# Side-chain swaps in a minibinder against a Thermoprotei ASCH domain

This site on the ASCH domain-containing protein from Thermoprotei posed a mixed chemical problem. Lysines, arginines and exposed backbone groups lay beside aliphatic and aromatic side chains, so a binder had to cover nonpolar surface while replacing the hydrogen bonds that polar groups lose when water is displaced.

Target sequence: MLKRLVFKLDYAGKILSGEKVTTIRMHASVREGDIVEVYVGHARVGKALITRVVKKRLSEVSDEEARLDGFRSREELIRALGKIYGKKRVEGDPEVYIIEFKLL

Starting minibinder, 89 residues: GKSYTDYYVPVTVKDKNGKTQTYVAEVEVPDDPDEKAEIYVNHLTGDKPPSDKMFKEIKKKTKEQLKKEGINVEFDEDQDPDDMYQAQI

This is the structural model for those sequences.
Amino acid sequence: MLKRLVFKLDYAGKILSGEKVTTIRMHASVREGDIVEVYVGHARVGKALITRVVKKRLSEVSDEEARLDGFRSREELIRALGKIYGKKRVEGDPEVYIIEFKLL
Amino acid sequence: GKSYTDYYVPVTVKDKNGKTQTYVAEVEVPDDPDEKAEIYVNHLTGDKPPSDKMFKEIKKKTKEQLKKEGINVEFDEDQDPDDMYQAQI
């Protein structure tokens, strides 16, 4: 049974266009080399190869990494995380996983 | 990493306002039967973590659905609720 990357529908266009080639999460079950199913909402849209999994502090995430994740800048990415997890948790400089994937 | 099997369970619950919220529960079931499963929850139709009440309902529905599929799980009661919710960024 393959692991899955499940995304909100909001990201469908960016994922399918290749604008978003990473996802950033505080927990990761996937590893480099895994073949996973990609879901957007309830719909399976295909498979992806996990090409890299990097664990780092949120403060170490760059503008370029934010752009690969589909944001215009690190600032925009941090703001989005703050809306979801709250300002206090984001300011605590948590560890995150940057998961790079290639649609197959 | 850990030796476990991943299961993905769509779950629908109502929030405090009576609105339907849809999540996908990722359940990591260890191969070692002495170890407890971990659960991580992704929001499909929104951007706010489940409340404590909603988390309890999500866990219950997830366990019931997996049991129908022949999979019996016991969740880790020490798992931090703040770490169970996965933002999709």

All structures and binding outcomes described here were computed rather than measured. At each step, a script applied swaps to the best design so far. Target residues are marked as such, and all others belong to the binder.

## Step 1: Q88F, I89K

Swapping the last two residues, Q88F and I89K, was predicted to impair binding. I89 had nestled among target F71, L77, A80, L81 and I84, of which lysine retained only F71. F88 lost the glutamine's hydrogen bond to the target K8 backbone. Both polarity changes may have been costly.

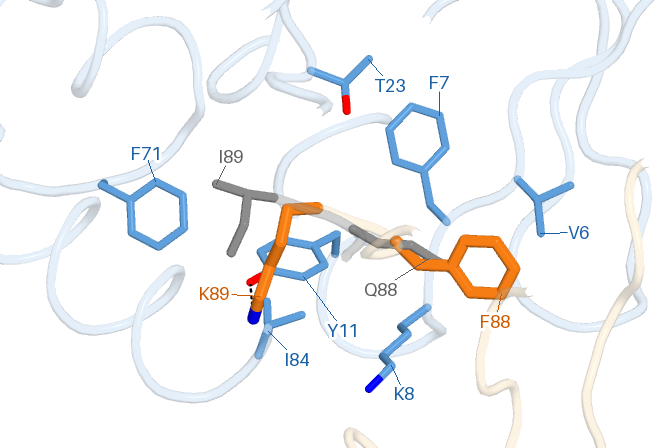
Q88F and I89K near target F7, K8, Y11 and F71, with old side chains gray, new ones orange and target residues blue. These views use one predicted model apiece and draw its polar contacts as dashes; the description keeps to bonds found in a majority of the models.

## Step 2: D82E, I89Q

D82E with I89Q came out far behind in the prediction. The D82 backbone had hydrogen-bonded to target R89, and I89 had occupied the hydrophobic cluster. The variant could not be placed reliably, so a mismatch between glutamine and that cluster remained an inference.

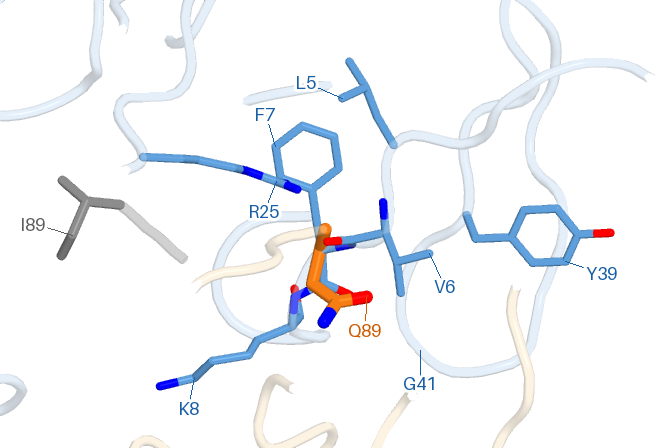
I89Q, laid onto the earlier design's pose, with target V6, F7, K8 and R25.

## Step 3: Y8F, Q88S

The pair Y8F and Q88S was computed to be strongly unfavorable. Y8, on the first strand, had hydrogen-bonded to the target R4 backbone. No dependable pose emerged, but phenylalanine lacks the necessary hydroxyl, and serine may have been too short to replace Q88.

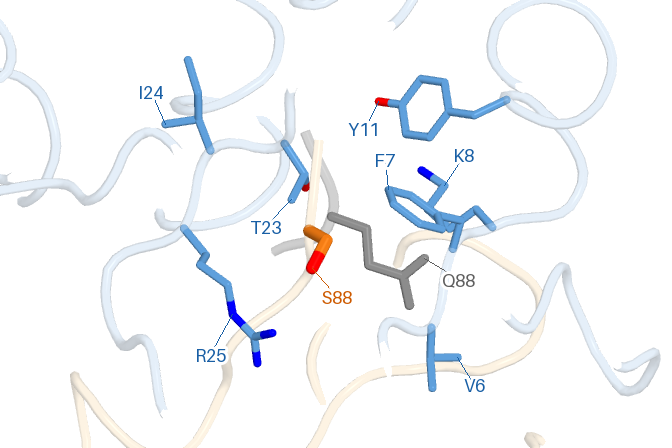
Q88S beside target F7, K8 and Y11.

## Step 4: Y8L, L44Y

Y8L and L44Y made the design much less likely to bind, by the model. Y8 had rested against target K3 and R4, and loop residue L44 against target G41 and H42. With the new arrangement uncertain, loss of the Y8 hydroxyl and crowding at position 44 were only possible explanations.

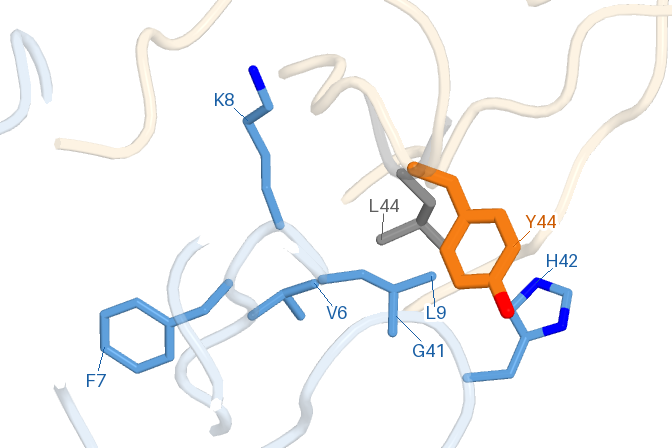
L44Y near target L9, G41 and H42.

## Step 5: Y40F, D47G, Q86E, I89K

Together, Y40F, D47G, Q86E and I89K were predicted to impair binding severely. Y40 and Q86 had contacted target H27, while D47 and I89 met target I84. The model settled on no clear pose. Lysine again replaced the nonpolar terminal side chain, though its share of the loss was not isolated.

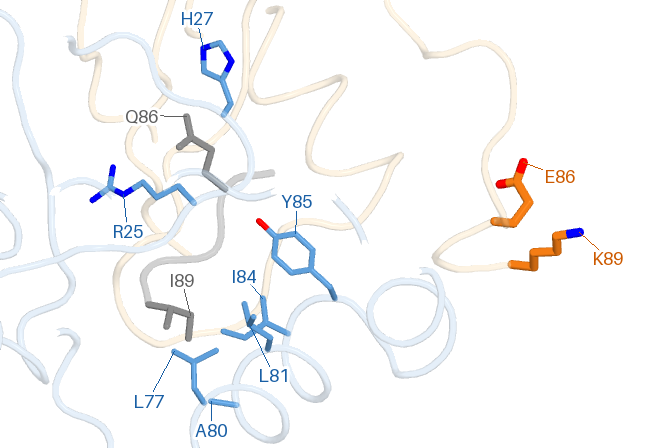
I89K and Q86E, laid onto the earlier design's pose, with target H27, L77, L81 and I84.

## Step 6: E28L, L44I, G46A, D83Q

The design carrying E28L, L44I, G46A and D83Q came out behind in the prediction. Hydrogen bonds from E28 to target H27 and from the G46 backbone to target K8 disappeared, and the D83 salt bridge with target R89 became a hydrogen bond. I44 touched target L9 and G41, apparently without offsetting these polar losses.

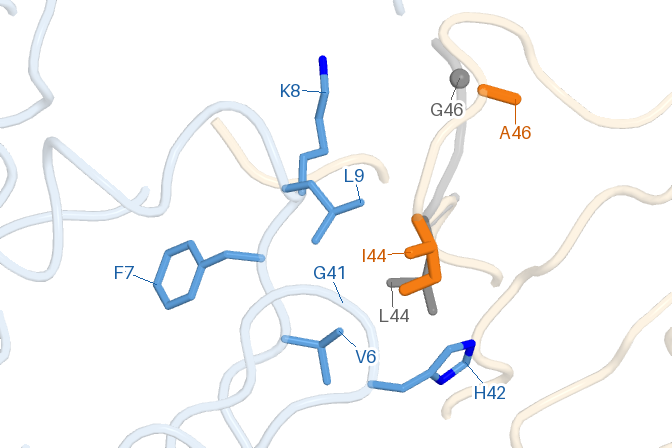
L44I and G46A near target K8, L9, G41 and H42.

## Step 7: Y8W, P10I, T22E, Y40F

The strand swaps Y8W, P10I, T22E and Y40F were computed to be unfavorable, leaving the starting design in place. Tryptophan lay against target R4 and V6 but lacked tyrosine's bond to the target backbone. That was a plausible cause, since F40 still contacted target H27 and positions 10 and 22 still only grazed target H42.

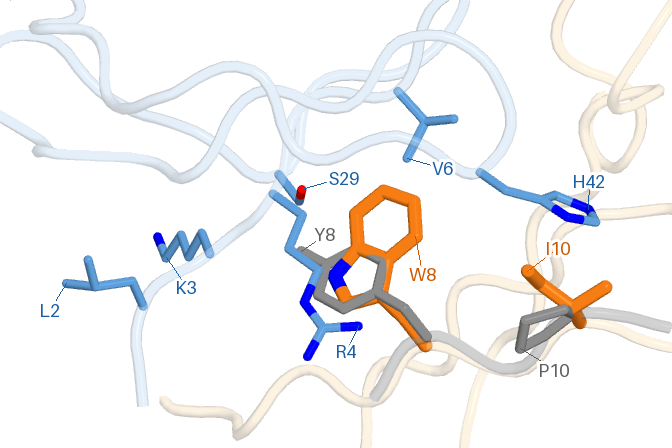
Y8W and P10I with target K3, R4, V6 and H42.

## Step 8: N42Q, P49M

N42Q with P49M was predicted to improve binding, and both swaps were carried forward. The original residues had scarcely reached the target. Q42, on the third strand, now hydrogen-bonded to the target V6 backbone, while loop residue M49 lay against target Y85. Longer side chains probably closed gaps, with flexible methionine suiting an aromatic neighbor.

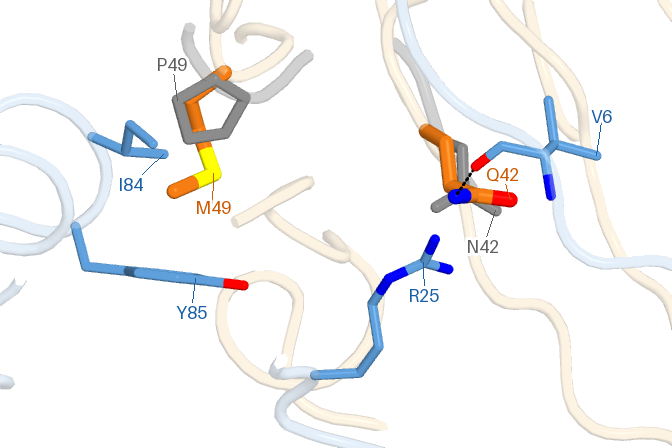
N42Q and P49M with target V6, R25, I84 and Y85.

## Step 9: Y8M, D47N

Y8M and D47N fell far behind the new best design so far in the prediction. M8 still touched target R4 but lost the backbone hydrogen bond and the contact with target K3. N47 gave up a salt bridge with target K8. Either loss could have contributed.

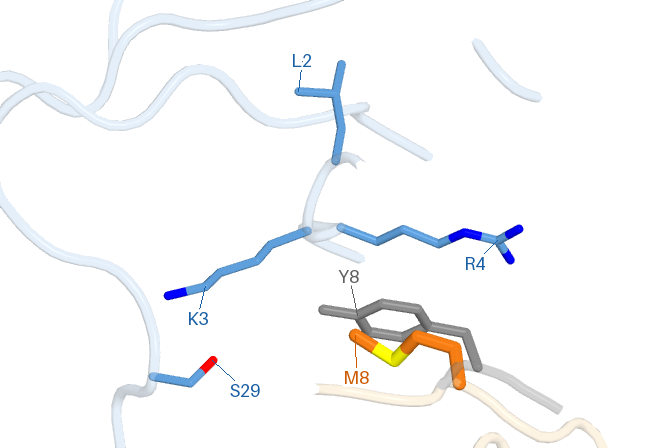
Y8M beside target K3, R4 and S29.

## Step 10: E26R, Y40W, D47N, Y85M

By the model, E26R, Y40W, D47N and Y85M made binding much less likely. E26 had hydrogen-bonded to target S29, Y40 had met target H27, and binder Y85 had leaned on target I84 and Y85. No reliable pose was available to explain the result, although added positive charge may have suited this basic site poorly.

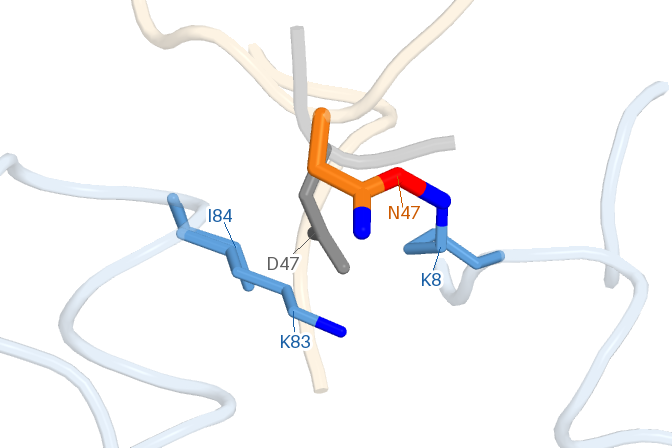
D47N near target K8, K83 and I84.

## Step 11: Q88N, I89L

The terminal swaps Q88N and I89L were computed to be favorable and were retained. The shorter amide bonded to the backbone of target V6 instead of target F7 and K8. Leucine stayed against target F71, L77 and L81, exchanging side-chain contact with target I84 for target I24. The pair seemingly refined the fit while preserving each position's chemistry.

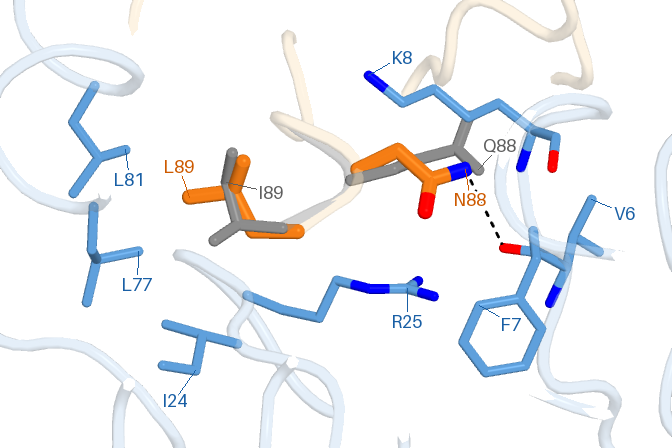
Q88N and I89L among target V6, F7, I24, L77 and L81.

## Step 12: Y85F, Q86D

Y85F and Q86D, in the binder's tail, were predicted to impair binding. F85 preserved the tyrosine's contacts. D86 gained contact with target R25 and kept a hydrogen bond to the target M26 backbone, but lost that to target H27. Bonds from Q42 to target V6 and from L44 to target L9 also vanished, perhaps outweighing the gain.

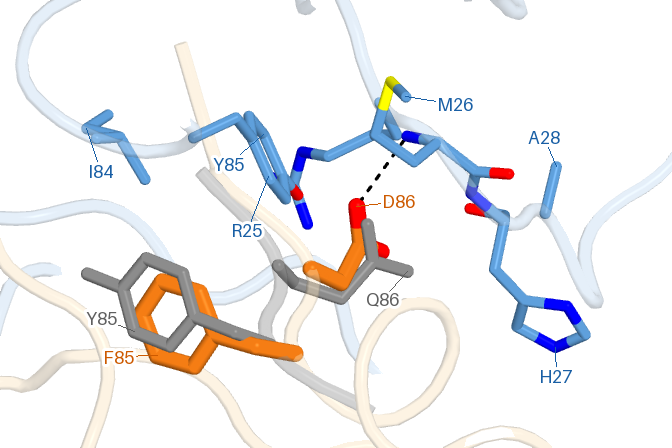
Y85F and Q86D with target R25, M26, H27 and Y85.

## Step 13: D6P, Q42E, K48E, T62S

Combining D6P, Q42E, K48E and T62S was computed to be highly unfavorable. Proline lost the D6 hydrogen bond to target S29 and, lacking a backbone NH, may have disturbed the first strand. A new salt bridge from E42 to target R25 did not rescue the set. Positions 48 and 62 had no persistent target contacts before or after.

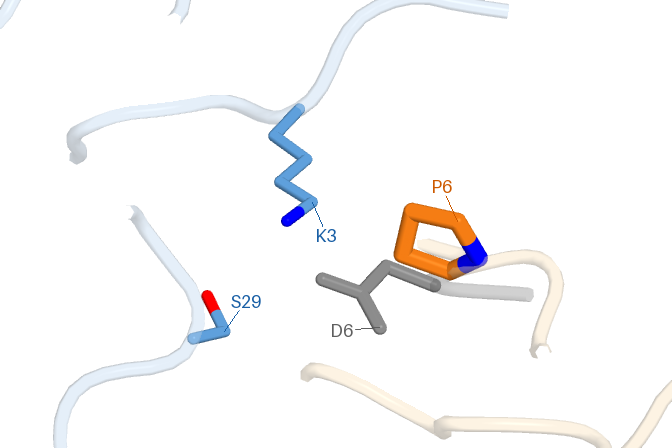
D6P beside target K3 and S29.

## Step 14: E28L, L44K

With E28L and L44K, the design was less likely to bind, by the model. L28, on the second strand, lost the hydrogen bond to target H27 and hardly reached that residue. K44 remained against target G41 and H42 and hydrogen-bonded to the latter, though burying part of a lysine may have carried a cost.

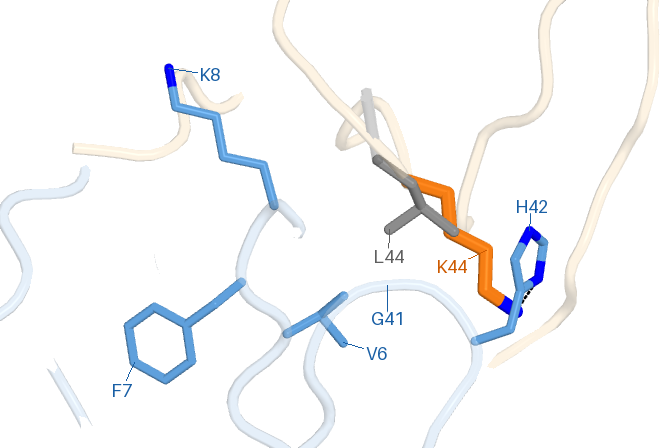
L44K near target K8, G41 and H42.

## Step 15: Q42V, Q86L

Q42V and Q86L left predicted binding about unchanged and were not adopted. The glutamines' hydrogen bonds to the target backbone gave way to nonpolar contacts, V42 with target V6 and L86 with target H27. These, with a new hydrogen bond from Y40 to target H27, may have balanced the losses.

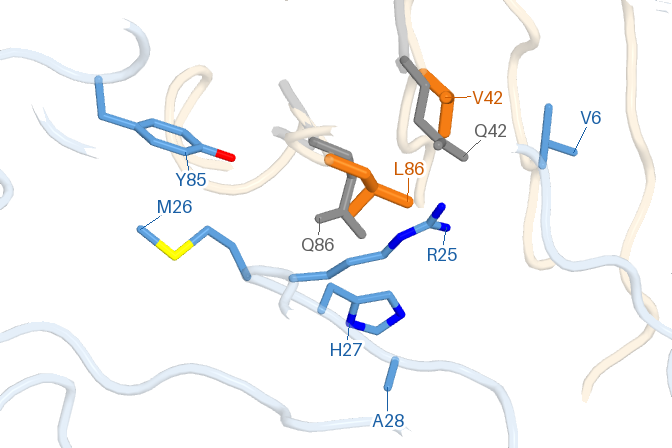
Q42V and Q86L with target V6, M26 and H27.

## Step 16: G46E, Q86S, N88V, L89A

The set G46E, Q86S, N88V and L89A came out far behind in the prediction. S86 and V88 lost side-chain hydrogen bonds to the target backbone, and alanine no longer made nonpolar contact with target I24 or L77. Position 46 remained peripheral, suggesting that the damage arose mainly in the tail.

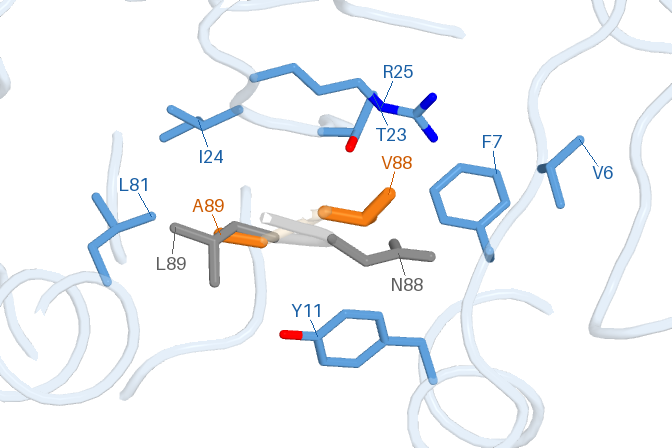
N88V and L89A among target F7, Y11, I24 and L81.

## Step 17: T22D, D47N, Y85F, Q86D

T22D, D47N, Y85F and Q86D were together predicted to improve binding, giving a new best design so far. N47 lay against target K8 and I84 without the former salt bridge, F85 preserved its predecessor's contacts, and D22 only brushed target H42. D86 touched target R25 and this time bonded to the backbones of both target M26 and H27.

Because the tail pair alone had fallen behind in step 12, T22D, D47N or both made the difference. The contacts did not clearly show how.

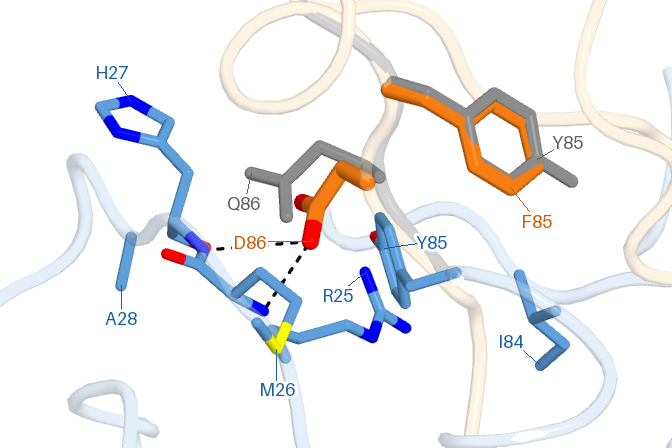
Y85F and Q86D beside target R25, M26, H27 and I84.

## Step 18: Y40L, L44R, N47L, F85Y

The swaps Y40L, L44R, N47L and F85Y were computed to be strongly unfavorable. They removed an aromatic neighbor of target H27, an amide beside target K8 and a leucine against target G41 and H42. Arginine might have been repelled by the basic surface, but the pose was too uncertain to tell.

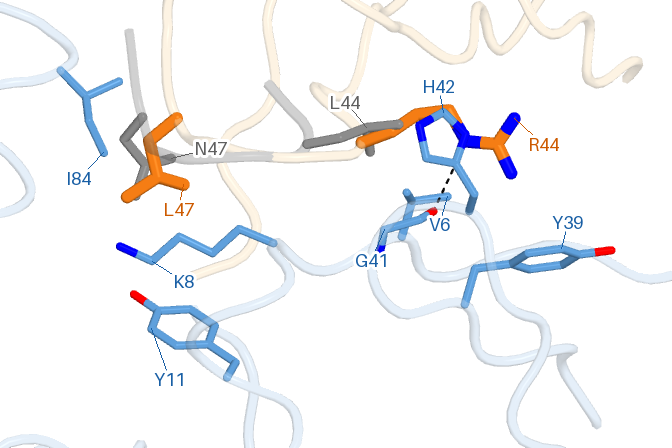
L44R and N47L with target K8, G41, H42 and I84.

## Step 19: N47D, M49G

N47D with M49G made binding far less likely, by the model. D47 formed salt bridges with target K8 and K83, but glycine abandoned target Y85, and D86 lost its hold on target H27. The missing methionine and a looser loop may have outweighed the added charge pairs.

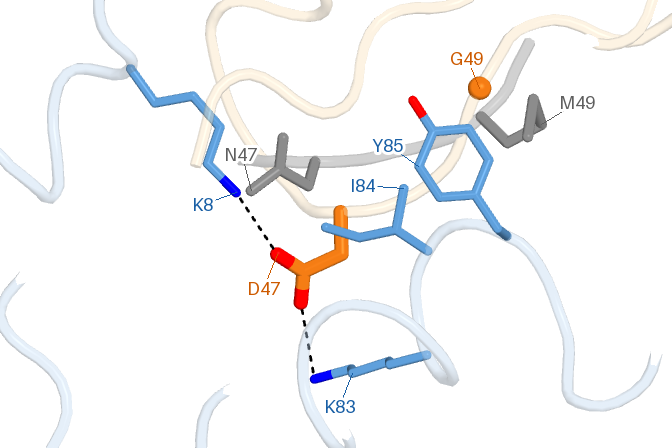
N47D and M49G near target K8, K83, I84 and Y85.

## The design with T22D, N42Q, D47N, P49M, Y85F, Q86D, Q88N and I89L

The best design overall came from step 17 and included the swaps from steps 8 and 11. It came out far ahead of the start in the prediction, with a confidently modelled interface.

Final sequence: GKSYTDYYVPVTVKDKNGKTQDYVAEVEVPDDPDEKAEIYVQHLTGNKMPSDKMFKEIKKKTKEQLKKEGINVEFDEDQDPDDMFDANL

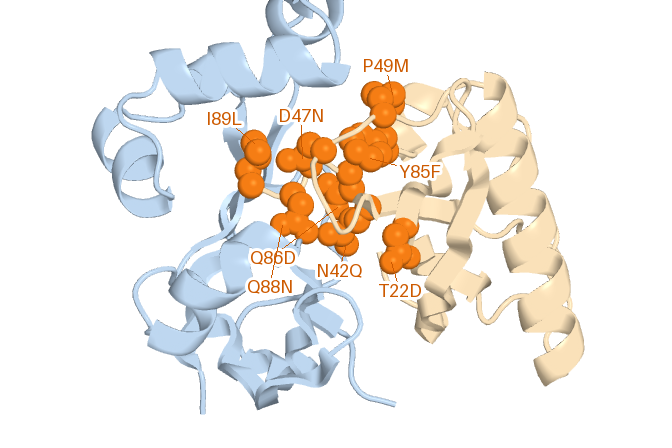
The final complex, with the target pale blue, the binder pale orange and side chains that differ from the start as orange spheres.

The predictions favored a tail that combined nonpolar contact with hydrogen bonds to the target backbone. L89 supplied a branched aliphatic side chain against target I24, F71 and L81, while F85 and A87 covered target I84 and Y85. The short polar side chains of N88 and D86 bonded to the backbone at target V6 and at target M26 and H27, respectively.

Elsewhere, the predictions favored tyrosine at position 8 for the target R4 backbone, carboxylates at 6, 26, 28 and 83 for target S29, H27 and R89, and nonpolar side chains at 44 and 49 for target G41, H42 and Y85. Q42 ended up hydrogen-bonded to target R25, although nonpolar residues at 42 and 86 had been tolerated together. N47 appeared in both favorable and unfavorable combinations.

The changes to avoid, by the model, were a charged, polar or very small side chain at 89, replacement of Y8 or L44, leucine at 28, proline at 6 and glycine at 49. New salt bridges did not ensure a predicted gain. Because every step combined swaps, these preferences for individual positions remained inferences.